Student: The target is holo-[acyl-carrier-protein] synthase from an unclassified Candidatus Arthromitus, possibly just one domain of it.

Target sequence: MIIGIGCDILEICRVESLLEYKGFLNKYFTDNEIYMFNTQKNKKKYVNKIASNLCVKEAFFKSISSSHKLKNFKFKDVEVLRYEDGRPYLNLLNGLKQLNNNVSITISNERDYVVSFIILEN

Starting nanobody: EVQLQESGGGLVQAGGSLRLSCAASGSTSRIVLMGWYRQAPGKQREVVAVIISNGNANYVDSVKGRFTISRDNAKNTVYLQMNSLKPEDTAVYYCNVVLLRRGLVQEWGKGTLVTVSS

A model of the two together, with the target as the first chain:
Amino acid sequence: MIIGIGCDILEICRVESLLEYKGFLNKYFTDNEIYMFNTQKNKKKYVNKIASNLCVKEAFFKSISSSHKLKNFKFKDVEVLRYEDGRPYLNLLNGLKQLNNNVSITISNERDYVVSFIILEN
Amino acid sequence: EVQLQESGGGLVQAGGSLRLSCAASGSTSRIVLMGWYRQAPGKQREVVAVIISNGNANYVDSVKGRFTISRDNAKNTVYLQMNSLKPEDTAVYYCNVVLLRRGLVQEWGKGTLVTVSS
């Protein structure tokens, strides 16, 4: 049964602006995510990966926004990773762990924007 | 299989309006999102707007305030009302649906041409 749907559209160049704030990465991303960003081959891929992960986190929190039991979580409680073949997946942490295996995601990199969709099932 | 049928494209003067529609037919169960994308000549495709089944919509900044996406869940139809059209809105507009099968699957329409003359 679908219990939540989230969608977000995020402008990629917004990430360049956010990177000017000291501590932006450490506030919103886990060490594993930051490590993954730092392995990207060039600045464009680096920025795109950050934008993709941020967009997914925004969509995820939209997918749970109606649940009062799932509030008070931070962006770092949602870890966005990649399989070896490049497919994205979520690693939900802390009190969100119970939702692992119940989340489907997709990411589209469009001109100037990232689009992400999240489906929660139970 | 899902089939997508777009309509409403055409030639319009700048400042004018058009309404696009796209009906989904066939195996339409579990359509979770519907959307409009566009591709201008010589450019990469870009998202315009997406809408989920509860009516929540997301837009790119360049169309906010001018375009409105809506859906009729009973008809499995998505609409794009385009007002205050500009020459830079000239593109082929594609209908998109996202279905939940064993994962998320996207299906695309054939596209409808919108030409905005100055």

Tutor: All structures and binding outcomes here are computed, not measured.

Student: Numbering each chain sequentially, the first step is R30T+I52Y+Y59L in the binder. R30 forms a salt bridge with target E121, I52 rests against target I5, and Y59 grazes target I9. What happens?

Tutor: It ranks far worse, and no reliable pose emerges. Losing the salt bridge or crowding position 52 could matter, but the swaps can't be separated.

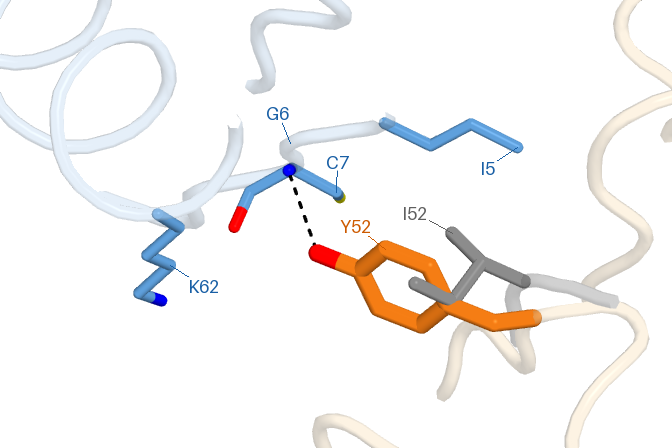
I52Y near target I5, G6, C7 and K62, with the old side chain gray, the new one orange and target residues blue. Dashes in these pictures mark polar contacts in a single prediction; the text goes by what most predictions agree on, which may be fewer bonds.

Student: What about V98P+Q106M, in CDR3? V98 packs against target F117, and Q106 hydrogen-bonds to target S108.

Tutor: Predicted binding is weaker. Both new residues touch F117, but framework R45 loses its bonds to target E110 and R111. Proline may distort the backbone and shift the binder.

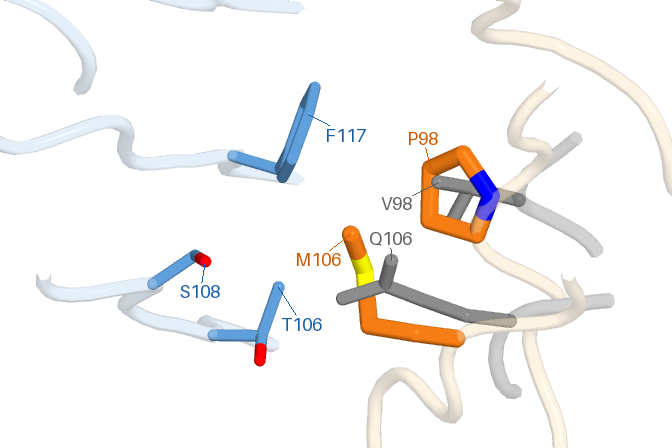
V98P+Q106M with target T106, S108 and F117.

Student: And L104W? This CDR3 leucine lies against target S104, I105, T106 and I119.

Tutor: The predicted effect is strongly negative, with no dependable pose. Tryptophan may be too bulky to lie against these strands.

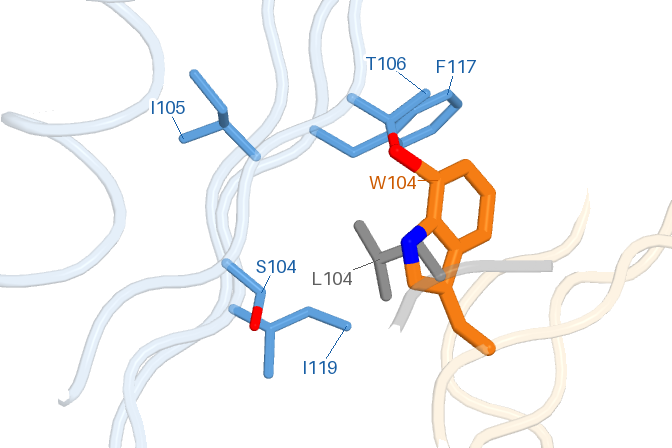
L104W with target S104, I105, T106 and I119.

Student: How does R30H+L104T fare, changing that leucine and the arginine paired with target E121?

Tutor: It ranks worse, and its placement is uncertain. Histidine is mostly uncharged and threonine is short and polar, so either could be responsible.

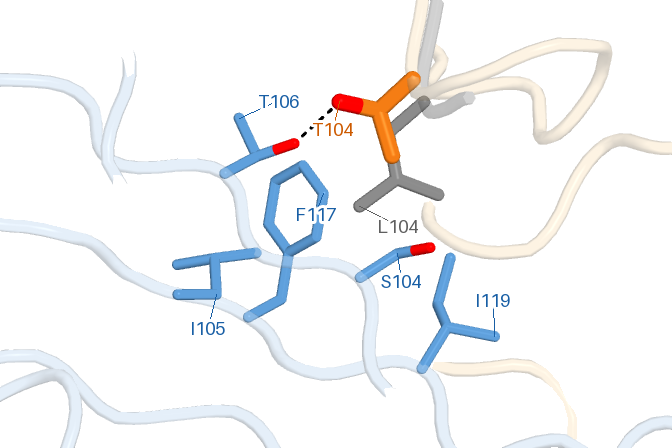
R30H+L104T, showing position 104 with target T106 and I119.

Student: What if L104H alone replaces the leucine on that patch?

Tutor: It is expected to be a much weaker binder, again without a trustworthy pose. A polar ring probably substitutes poorly for leucine's nonpolar packing.

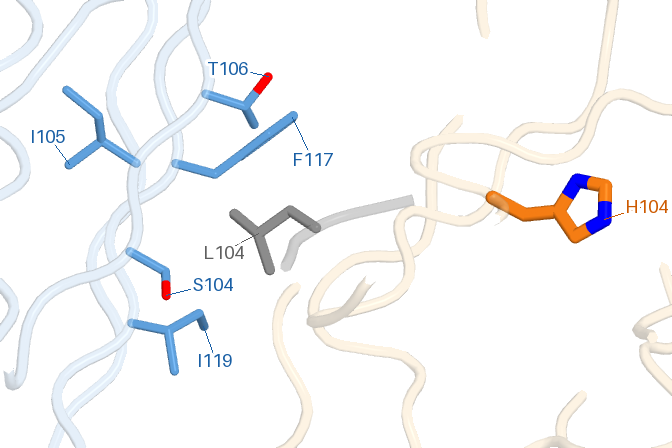
L104H laid onto the earlier design's pose, with target S104, T106 and I119.

Student: Next is N58M, in CDR2. N58 touches target I9 and hydrogen-bonds to target K62.

Tutor: This ranks far better and becomes the current lead. M58 gives up the hydrogen bond but lies along target C7, D8 and I9, while binder V32 and I52 gain contact with F117. Covering that strand with a longer, nonpolar chain seems worth more than the polar link.

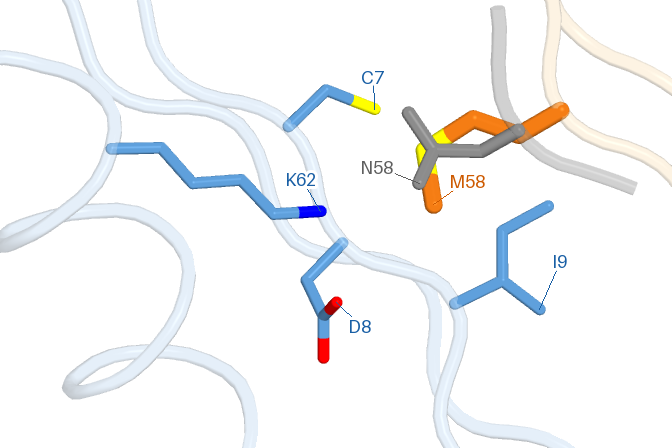
N58M with target C7, D8, I9 and K62.

Student: Then Q106Y? In the current lead, Q106 hydrogen-bonds to target T106 and S108.

Tutor: Predicted binding is much weaker. Tyrosine bonds to and packs against T106 but loses S108. A rigid ring may fit here less well than a flexible chain.

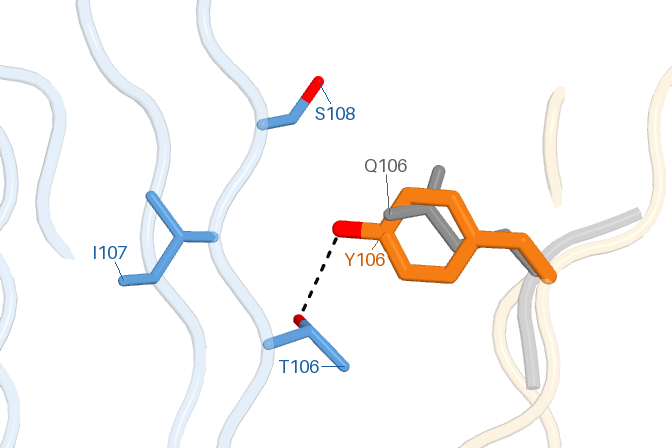
Q106Y with target T106, I107 and S108.

Student: What about L33Y+S53L+Q106M? L33 in CDR1 touches target F117, S53 in CDR2 brushes target I5, and Q106 has those hydrogen bonds.

Tutor: The predicted effect is positive, so this is now the current lead. Y33 hydrogen-bonds to the target backbone at G6 and I118 and packs against G6, C7, F117 and I119. M106 rests on T106 and S108, while L53 still only brushes I5. Tyrosine's mix of ring packing and hydroxyl bonding is a plausible cause, though it isn't isolated.

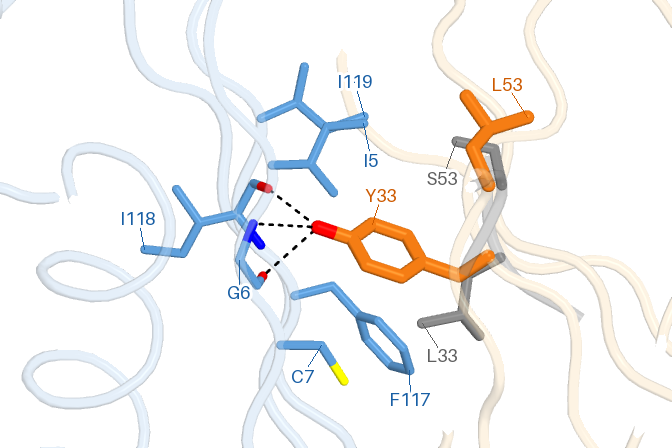
L33Y+S53L with target I5, G6, F117 and I118.

Student: And V32I+Y33L+M58L? V32 touches target I5 and I119, Y33 bonds to the target backbone, and M58 covers target C7 to I9.

Tutor: It ranks far worse. I32 adds target I2 and L58 keeps methionine's partners, but L33 retains only C7 and F117. The missing backbone bonds are the likeliest cost.

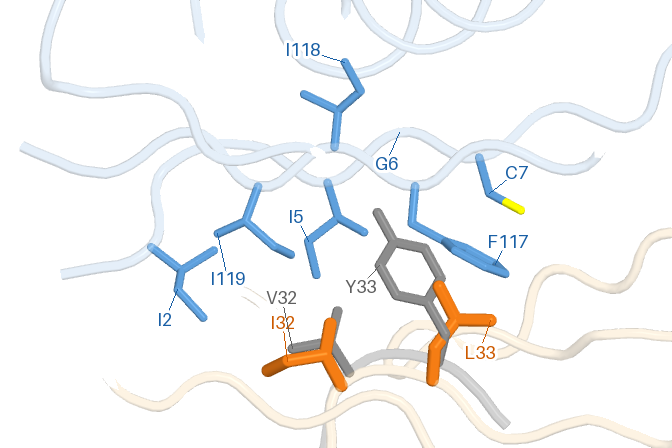
V32I+Y33L with target I2, G6, F117 and I118.

Student: V32L+Y33L+L104A changes the same CDR1 pair, plus the leucine on target S104 to T106, F117 and I119. How does it do?

Tutor: It is predicted to impair binding. L32 reaches target I2, but the backbone bonds go, A104 touches only T106, and binder R30 loses its salt bridge. Any of those losses could contribute.

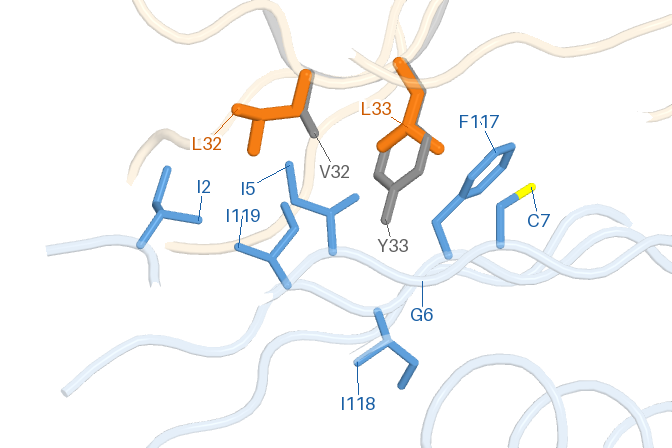
V32L+Y33L with target I2, I5, G6 and I118.

Student: How about Y59M+L104V? Y59 only skims target I9, and L104 spans that same patch.

Tutor: Predicted binding is weaker. M59 makes no lasting contact, and V104 loses target F117. Valine may be too short, though the other swap could contribute.

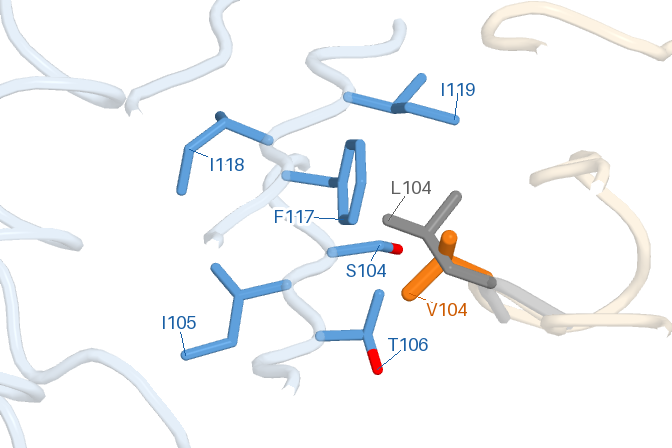
Y59M+L104V, showing position 104 with target T106, F117 and I119.

Student: And Y59F alone, at that glancing contact with target I9?

Tutor: It ranks about the same, so the current lead stays. F59 also skims I9, suggesting the hydroxyl adds little.

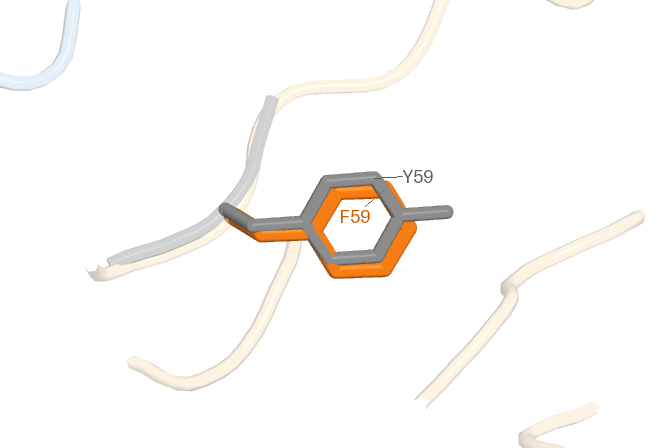
Y59F, with no target residue close enough to be drawn.

Student: What of M58L+M106Q? These methionines cover target C7 to I9, and T106 and S108, respectively.

Tutor: Predicted binding is essentially unchanged, and neither swap is kept. L58 covers the same residues, and Q106 restores hydrogen bonds to T106 and S108. Both positions seem to accept alternatives, which points toward Y33 as the source of the earlier gain.

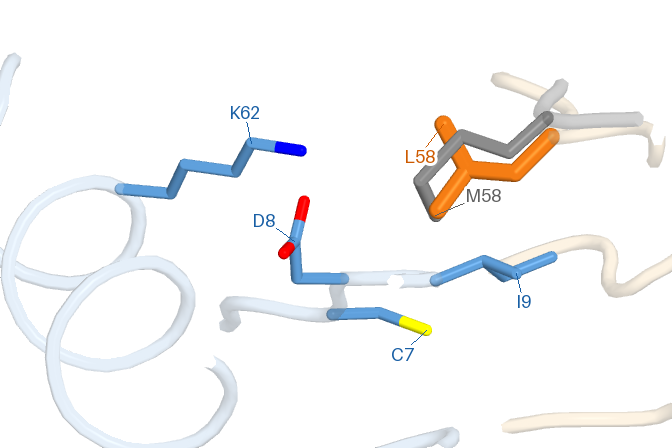
M58L+M106Q, showing position 58 with target C7, D8 and I9.

Student: Then V50I, where the CDR2 valine touches target C7 and F117?

Tutor: The predicted effect is neutral, and valine stays. I50 adds target I9 and V115, so extra contact doesn't guarantee a better rank.

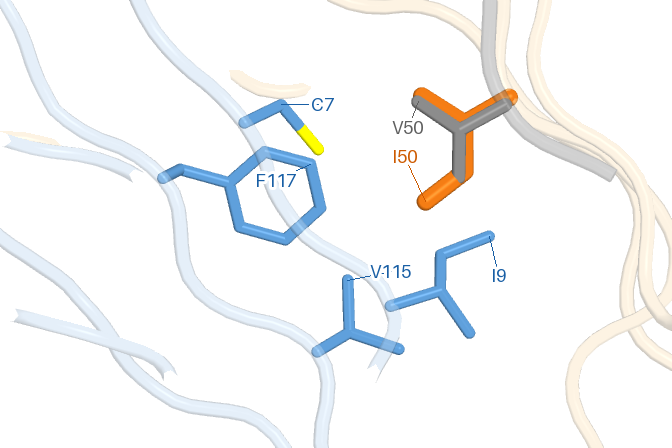
V50I with target C7, I9, V115 and F117.

Student: What about Y33L+M58A, at the tyrosine bonded to target G6 and I118 and the methionine along target C7 to I9?

Tutor: Expect a much weaker binder. L33 keeps only F117, and A58 only I9. Stripping back both side chains probably leaves the target strands poorly covered.

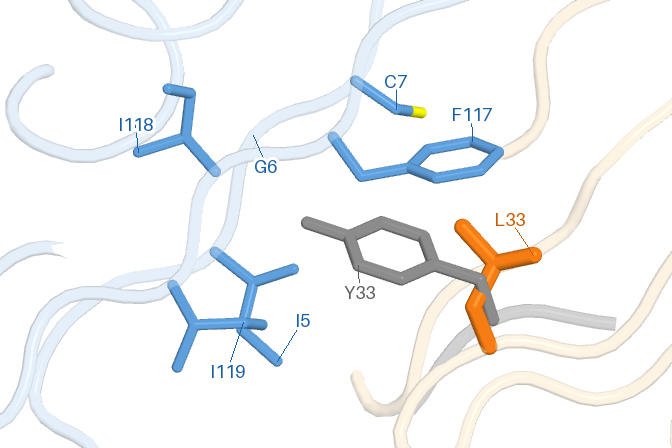
Y33L+M58A, showing position 33 with target G6, F117 and I118.

Student: And L53P+L100A? L53 brushes target I5, while L100 in CDR3 packs against target I2, I119 and E121.

Tutor: This is predicted to improve binding and becomes the current lead. P53 settles against I5, A100 only grazes its old partners, and binder L104 gains target I118. Proline may stiffen CDR2, or alanine may let CDR3 sit closer; neither swap is tested alone.

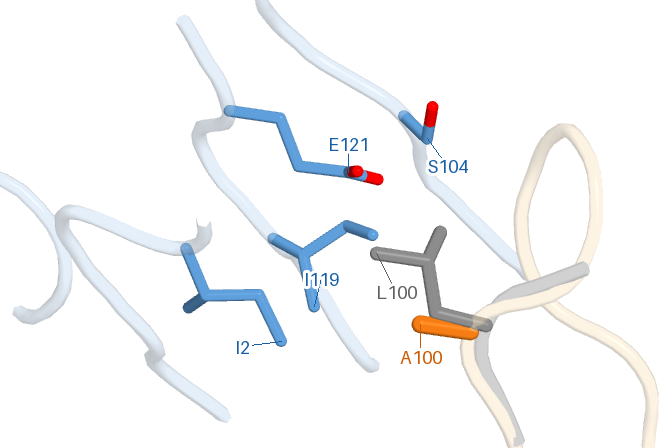
L53P+L100A, showing position 100 with target I2, I119 and E121.

Student: Next, Y33K+V98W. Both old residues touch target F117, and Y33 also has its backbone bonds.

Tutor: It ranks far worse, with no credible pose. Burying lysine's charge or squeezing in tryptophan could each disrupt this nonpolar area.

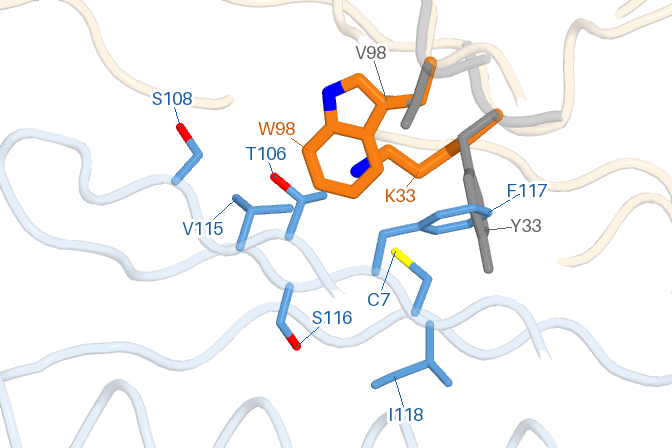
Y33K+V98W with target C7, F117 and I118.

Student: What does L104F+M106Y do? L104 covers target S104 to T106 and F117 to I119, and M106 touches target T106 and S108.

Tutor: The predicted effect is strongly negative. F104 keeps leucine's partners. Y106 bonds to T106 and reaches F117 but loses S108, and binder D61 loses its bond to target Y113. Since Q106Y also fared poorly, tyrosine is suspect, leaving phenylalanine's role unclear.

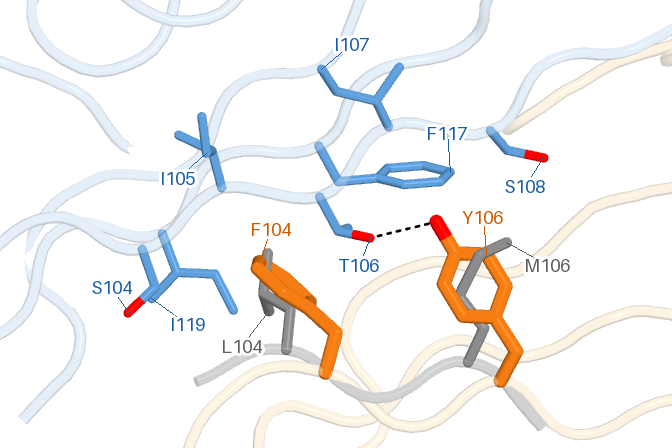
L104F+M106Y with target T106, S108, F117 and I119.

Student: And R30S+G103H+L104V? R30 pairs with target E121, G103 grazes target S104 and I119, and L104 covers the same stretches.

Tutor: Predicted binding is weaker. S30 has no steady partner, H103 just grazes S104, and V104 loses F117 and I118. The lost charge pair and shorter reach are both plausible causes.

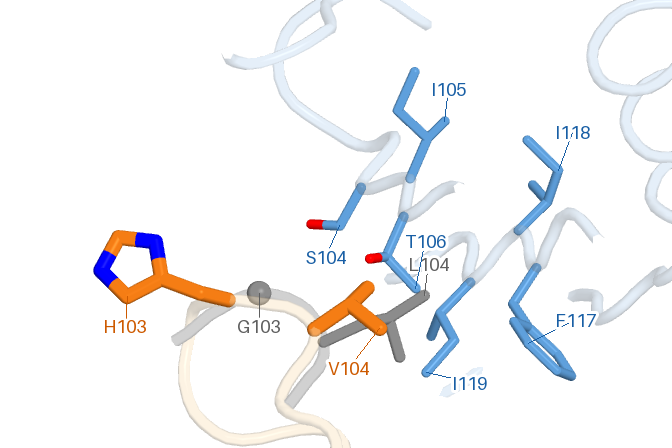
G103H+L104V with target S104, F117, I118 and I119.

Student: Which design comes out best overall?

Tutor: The one carrying L33Y+S53P+N58M+L100A+Q106M. It ranks far better than the start, with a confidently predicted interface.

Final sequence: EVQLQESGGGLVQAGGSLRLSCAASGSTSRIVYMGWYRQAPGKQREVVAVIIPNGNAMYVDSVKGRFTISRDNAKNTVYLQMNSLKPEDTAVYYCNVVLARRGLVMEWGKGTLVTVSS

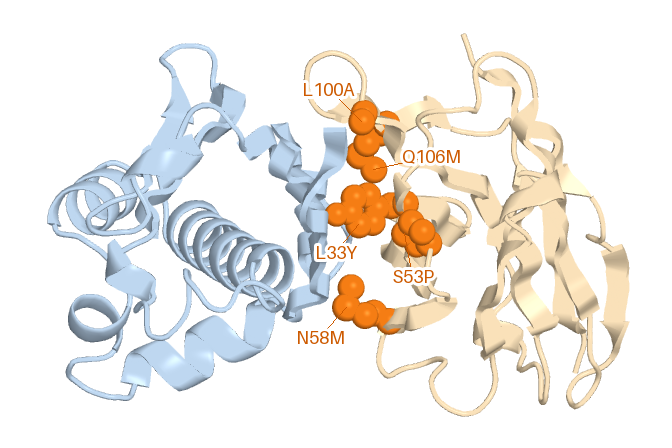
The whole final complex, target pale blue and binder pale orange, with side chains that differ from the start as orange spheres.

Student: So what does this target want from a binder?

Tutor: The predictions favor nonpolar coverage of its strands around I5, C7, I9, F117 and I119, supported by well-placed polar bonds. On the binder, that means tyrosine at 33 to reach the target backbone, methionine or leucine at 58, and leucine at 104. Position 106 suits a flexible methionine or glutamine, and 50 takes valine or isoleucine. Proline at 53 and alanine at 100 are favored as a pair.

They also favor keeping R30 opposite target E121, though it is never changed alone. Framework R45 and E46 pair with target E110 and R111, but aren't varied. Avoid tryptophan or histidine at 104 and tyrosine at 106. Combinations that shorten 104, remove Y33, or put proline or tryptophan at 98 also rank worse.